Student: One phenylalanine catches my eye on this target, an aromatic ring on a helix among mostly charged, polar and aliphatic neighbours. The target is a DUF3924 family protein from Bacillaceae, and the binder is a nanobody, numbered straight along its chain.
Target sequence: MQTIKTITIRLNEQEVNYVQLLQNKYKQKFGINISQSALFRLLLQKEAEKLQLEEEEIKTRDANLMQRLRNIQQEKQNK
Starting nanobody: QVQLVESGGGLVQPRGSLRLSCAASGFTFSIIVMSWYRQAPGKEREMVSTISSIDGSTNYSDSVKGRFTISRDNAKNTVYLHMNSLKPEDTAVYYCNAKTFYRSPWGQGTQVTVSS
What does the nanobody do with that ring?

Tutor: That is the target's F30. In the starting model, the binder's F101 and K99 (CDR3) and I32 (CDR1) all pack against it. Nearby, the target offers greasy residues such as I32, A38 and L42, then a polar, charged stretch from Q45 to Q52. Everything here, structures and binding effects alike, is computed; none of it has been measured in a laboratory.

Student: Determine whether binding rises after V33I, I54W and Y102K together.

Tutor: No, predicted binding falls, so the starting design stays the best. The binder's V33 packs on the target's I32, I54 on I32 and A38, and Y102 on K46, E49, K50 and L53. The model does not settle where the new side chains go. K102 would bring positive charge near two target lysines, which may hurt, but three substitutions together can't be told apart.

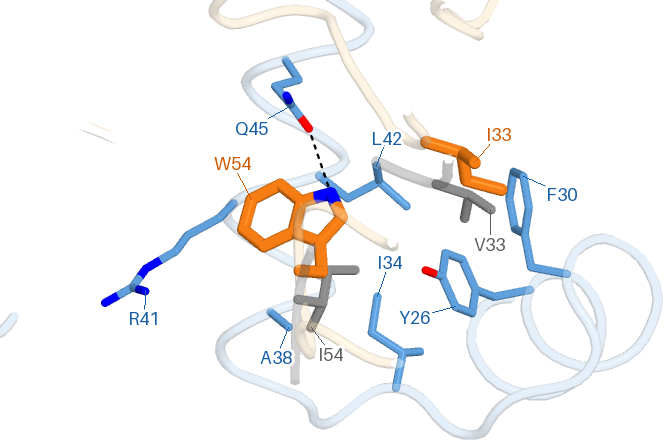
Close-up of I54W and V33I, with the old side chains in gray, the new ones in orange and target residues, including F30, A38 and L42, in blue. In every panel, a dashed line is a polar contact in that particular model; a bond that most other predictions lack is treated as absent in the text.

Student: Would S30T in CDR1 likely compromise the hold of the binder on the target?

Tutor: Unlikely; the predicted hold stays about the same, and S30 is kept. Residue 30 uses its backbone to hydrogen-bond the target's Q45, and T30 does the same. That probably explains the flat result, since the side chain isn't making the contact.

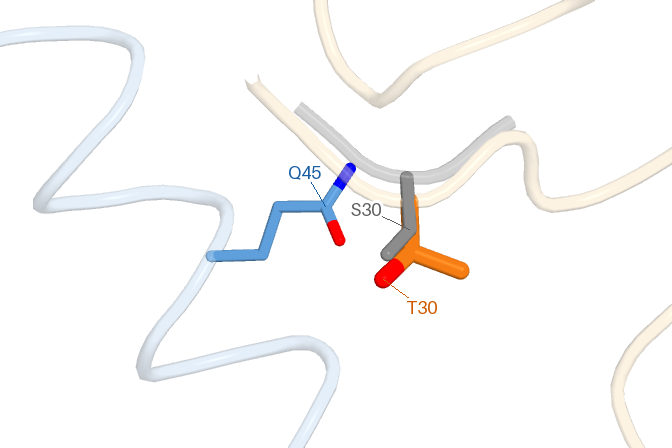
Close-up of S30T beside the target's Q45.

Student: Briefly: F101W and binding?

Tutor: Impairs it, by prediction, so F101 stays. F101 packs on the target's Y26, K29, F30 and K46, and its backbone hydrogen-bonds K29 and E49. Tryptophan is aromatic too, but bulkier, and may not fit the same space. No reliable position emerges for W101, so that remains a guess.

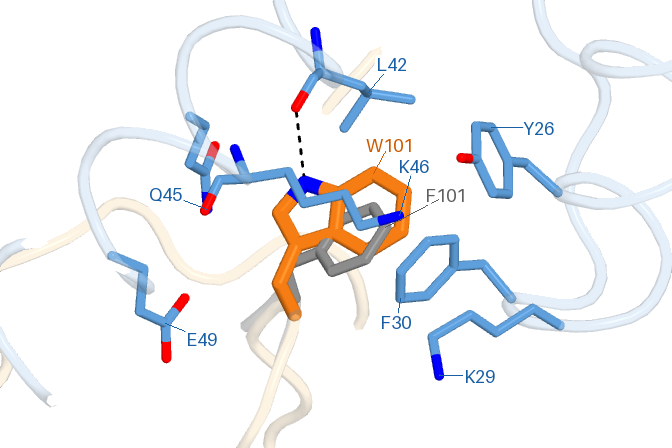
Close-up of F101W, with target residues including Y26, K29, F30 and K46.

Student: What would you expect if F29M, S52R and T100L were applied to the binder and then tested against the target?

Tutor: Expect much weaker binding, going by the prediction; none of the three is kept. F29 packs on the target's Q45, A48, E49 and Q52, S52 packs on I32, and T100 hydrogen-bonds E49. Leucine's side chain can't hydrogen-bond, so losing that link is one plausible cause. The variant's contacts are unresolved, and the blame can't be divided.

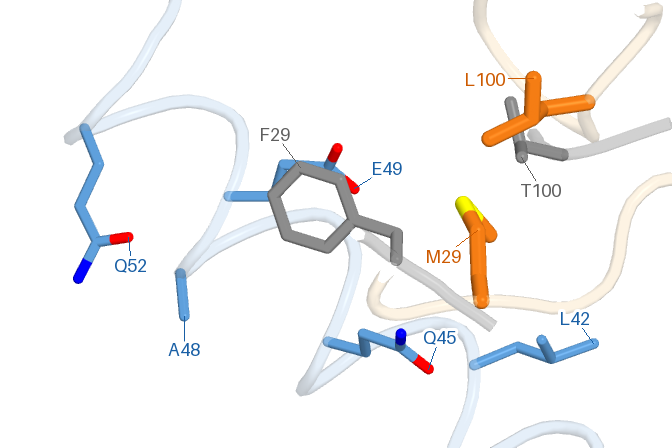
Close-up of F29M and T100L, with the target's L42, Q45, A48, E49 and Q52.

Student: Had the design been given F29L and Y102G, would the binder have held onto the target more firmly?

Tutor: No, less firmly, according to the model, and the best design so far is unchanged. F29 covers the target's Q45, A48, E49 and Q52, while Y102 lies against K46, E49, K50 and L53. Glycine has no side chain to replace the tyrosine's packing, which probably matters, though F29L may share the cost.

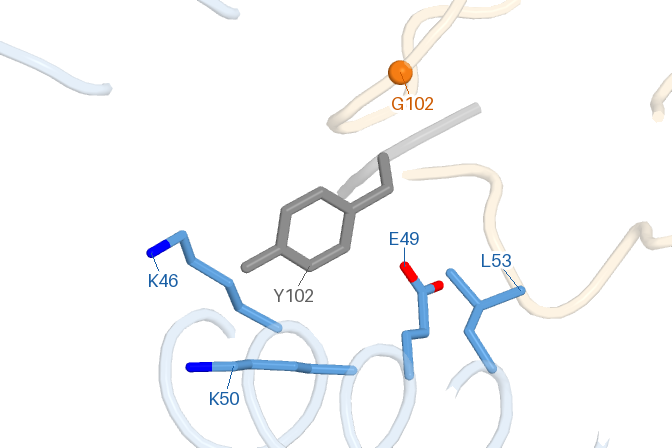
Close-up of Y102G, with the target's K46, E49, K50 and L53.

Student: True or false: with F27N and S30L, both in CDR1, the binder no longer binds the target as well as the best design so far.

Tutor: False; it is predicted to bind better, and both substitutions carry forward. F27 had no steady target contact, whereas N27 hydrogen-bonds and packs on the target's Q52. L30 gives up its backbone bond to Q45 and packs on A48 and E49 instead. F29's backbone picks up the Q45 bond, while its ring loses E49 and Q52. A polar side chain probably suits polar Q52, but the pair's gain can't yet be split.

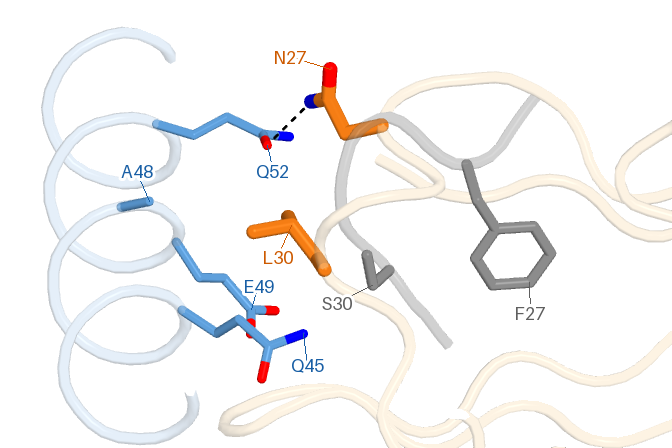
Close-up of S30L and F27N, with the target's Q45, A48, E49 and Q52.

Student: Then let's separate them. Determine whether binding rises after N27F, with L30 left in place.

Tutor: No, predicted binding falls, so N27 stays. F27 again finds no steady contact, and the bond to the target's Q52 goes. F29 regains its packing on E49 and Q52, but L30 loses A48 and E49 as its backbone returns to Q45. With L30 present, then, asparagine is favored at 27, probably for its polar link to Q52.

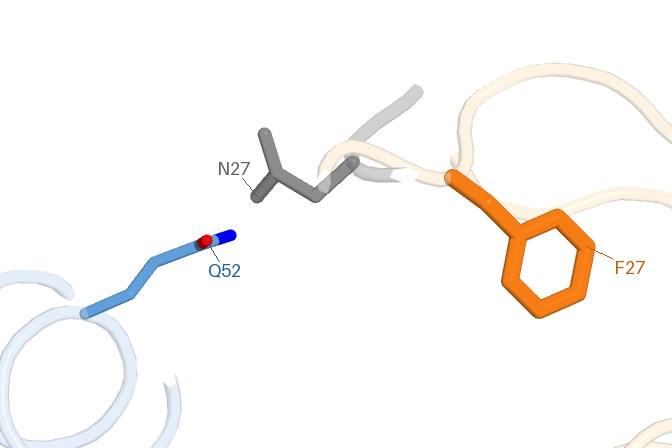
Close-up of N27F beside the target's Q52.

Student: Would T100I in CDR3 likely compromise the hold of the binder on the target?

Tutor: Yes, the model has it badly compromised, and T100 remains. T100 hydrogen-bonds the target's E49. Isoleucine has no hydroxyl, so its side chain can't make such a bond, a likely reason for the drop. The model leaves the position of I100 uncertain.

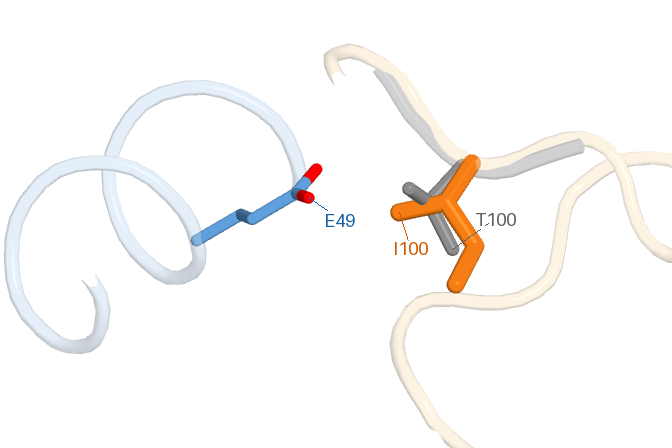
Close-up of T100I beside the target's E49.

Student: Briefly: T100D and binding?

Tutor: Impairs it severely, by prediction; T100 is kept again. Aspartate is polar, but it would place a negative charge near the target's negative E49, where threonine offers a neutral hydroxyl. Repulsion is the likely problem, though the predicted pose is too uncertain to show it.

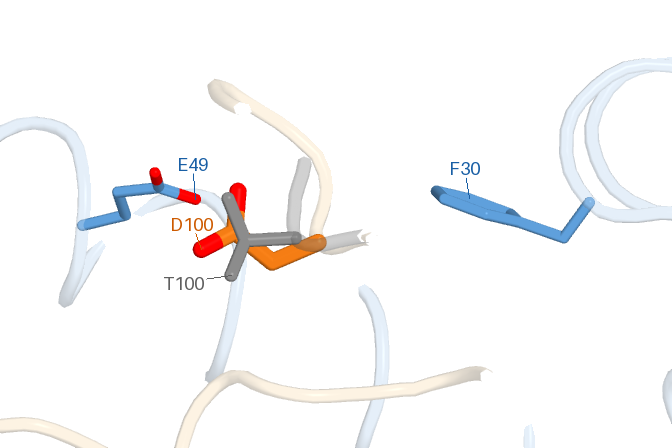
Close-up of T100D laid onto the earlier design's pose, with the target's F30 and E49.

Student: What would you expect if F101I were applied to the binder and then tested against the target?

Tutor: Expect far weaker binding, the prediction says, so F101 stays. In the best design so far, F101 packs on the target's Y26, K29, F30, L42 and K46, and its backbone hydrogen-bonds E49. Isoleucine is greasy but smaller and has no ring, so it probably covers less of this patch. Its actual contacts are unresolved.

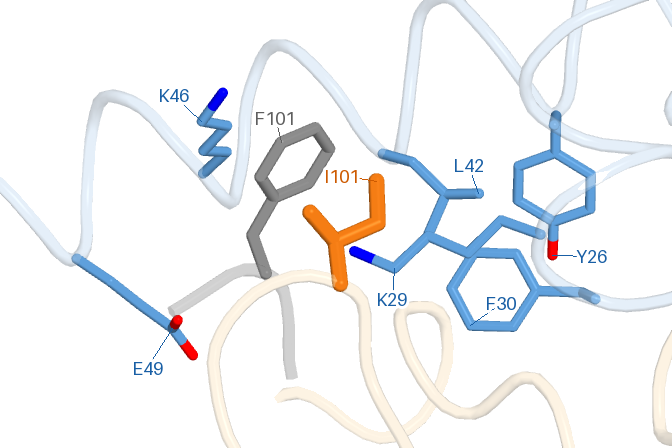
Close-up of F101I, with target residues including Y26, F30, L42 and K46.

Student: Had the design been given N27F, I54Y and G56D together, would the binder have held onto the target more firmly?

Tutor: Yes, more firmly, by prediction, and all three carry forward, so F27 is back. I54 touched the target's I32 and A38; Y54 packs on those plus I34, R41 and L42. Residue 56 has no steady contact before or after. F27 loses the Q52 bond, and L30 and F29 return to their earlier contacts. Since N27F alone lowered the prediction, the gain probably comes from the CDR2 pair. The contacts point to Y54's larger ring, but this variant doesn't separate it from D56.

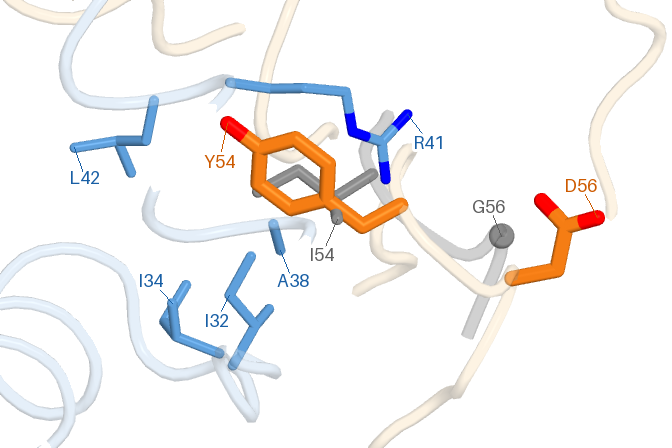
Close-up of I54Y and G56D, with the target's I32, I34, A38, R41 and L42.

Student: True or false: with F29Y, F101L and R103V, the binder no longer binds the target as well as the best design so far.

Tutor: True, it is predicted to bind far less well, and none is kept. F29 packs on the target's Q45, A48, E49 and Q52, F101 fills the patch around F30, and R103 forms a salt bridge with E56. Uncharged valine can't form that bridge, a probable loss, but any of the three could be contributing. The variant's own contacts are unclear.

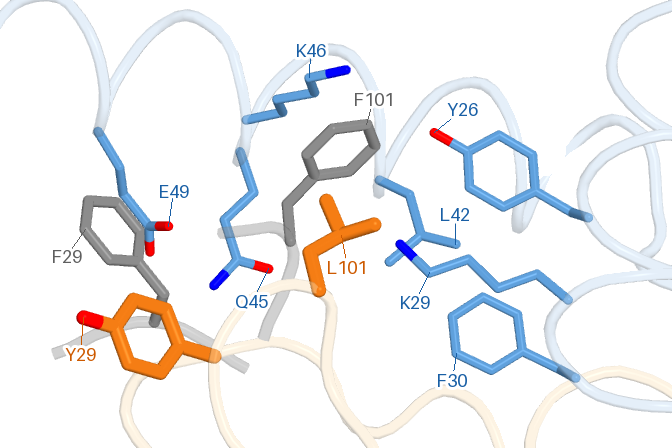
Close-up of F101L and F29Y, with target residues including Y26, F30, Q45 and E49.

Student: Determine whether binding rises after I32F, T50K and F101I.

Tutor: No, predicted binding falls a long way, leaving the best design so far as it was. The binder's I32 packs on the target's F30 and Q45, T50 makes only slight contact with G31, and F101 covers the F30 patch. F101I was costly alone in an earlier design, so it may well be costly here. I32F and T50K can't be judged from this, as no dependable pose comes out.

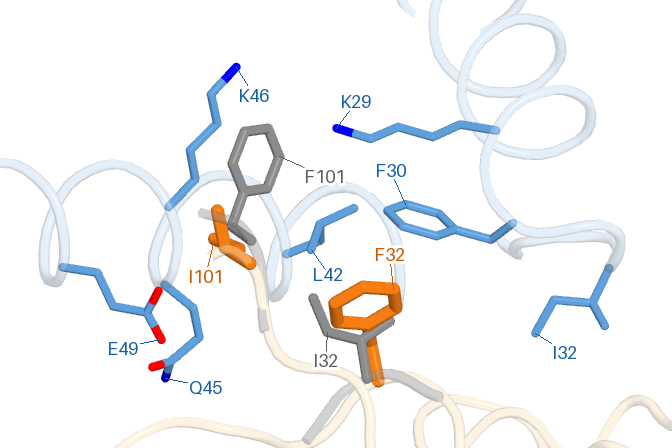
Close-up of F101I and I32F, with target residues including F30, I32, L42 and E49.

Student: Would R103K likely compromise the hold of the binder on the target? It keeps the positive charge.

Tutor: Yes, severely, by prediction, so R103 stays. It forms a salt bridge with the target's E56. Lysine could in principle do so too, so charge alone doesn't account for the drop. With K103's placement unsettled, the contacts don't explain it.

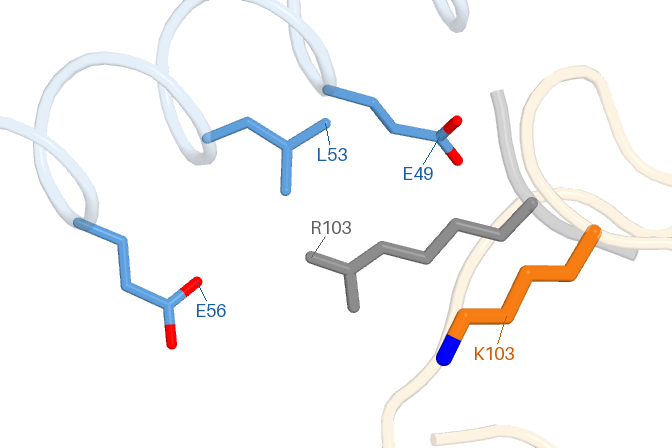
Close-up of R103K, with the target's E49, L53 and E56.

Student: Briefly: F27N and binding, now that Y54 and D56 are in place?

Tutor: Improves it, by prediction, and N27 is carried forward. F27 had no steady contact, while N27 again hydrogen-bonds the target's Q52. F29's backbone bonds Q45 as its ring gives up A48, E49 and Q52, and L30 gains packing on Q45 and A48. The polar match with Q52 is again the likely reason.

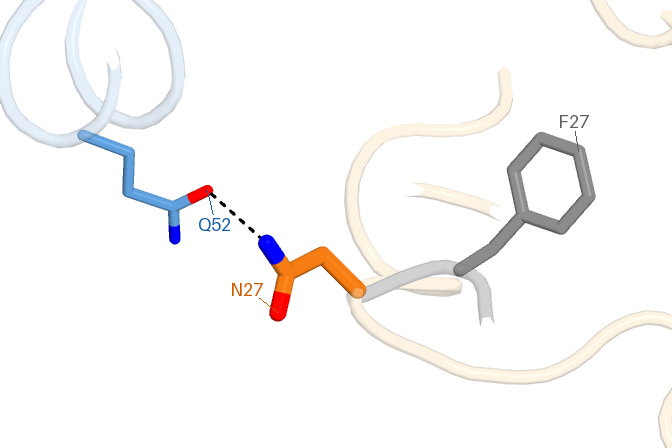
Close-up of F27N beside the target's Q52.

Student: What would you expect if Y54L were applied to the binder and then tested against the target?

Tutor: Expect far weaker binding, on the model's account, so Y54 stays. Y54 packs on the target's I32, I34, A38, R41, L42 and Q45, and hydrogen-bonds Q45. L54 keeps only I32 and A38. Leucine is smaller and has no hydroxyl, which probably explains the loss and shows how much the design relies on Y54.

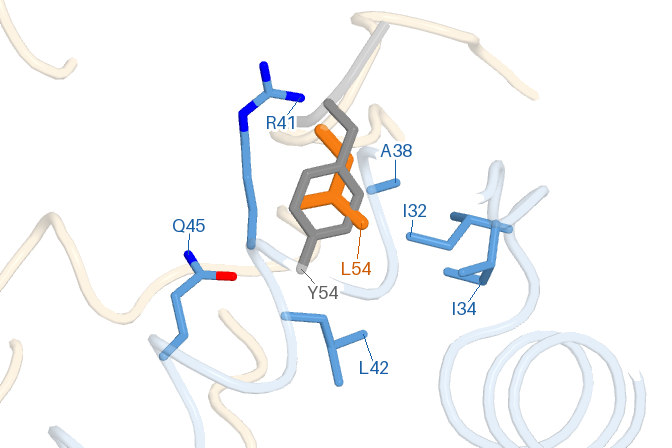
Close-up of Y54L, with the target's I32, I34, A38, R41, L42 and Q45.

Student: So which design comes out on top?

Tutor: The one carrying N27, L30, Y54 and D56, predicted to bind far better than the start. Whether it really binds is unknown.
Final nanobody: QVQLVESGGGLVQPRGSLRLSCAASGNTFLIIVMSWYRQAPGKEREMVSTISSYDDSTNYSDSVKGRFTISRDNAKNTVYLHMNSLKPEDTAVYYCNAKTFYRSPWGQGTQVTVSS

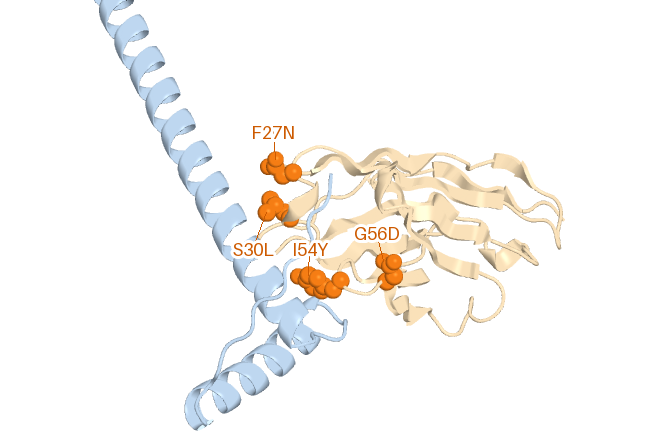
The whole final complex, target in pale blue and binder in pale orange, with the side chains that differ from the start as orange spheres.

Student: What does this target want from a binder?

Tutor: The predictions favor a phenylalanine at 101 against the target's F30 patch; tryptophan and isoleucine each lose alone, and leucine loses in company. At 100 they favor a small, neutral hydroxyl facing E49, so avoid a greasy side chain or a negative charge there. At 103 they favor arginine near E56, and even lysine is a poor stand-in.

At 54, a large side chain with a hydroxyl, tyrosine, spans the greasy patch and reaches Q45. Leucine is too little, and tryptophan lost only alongside other changes, so it remains open. At 27, a polar asparagine suits Q52 better than phenylalanine does.

Other lessons are softer. L30 packs well in the final model, but its gain arrived with N27. D56 has no steady contact and was never tested alone. F29 and Y102 look worth keeping, yet their replacements lost only in combinations.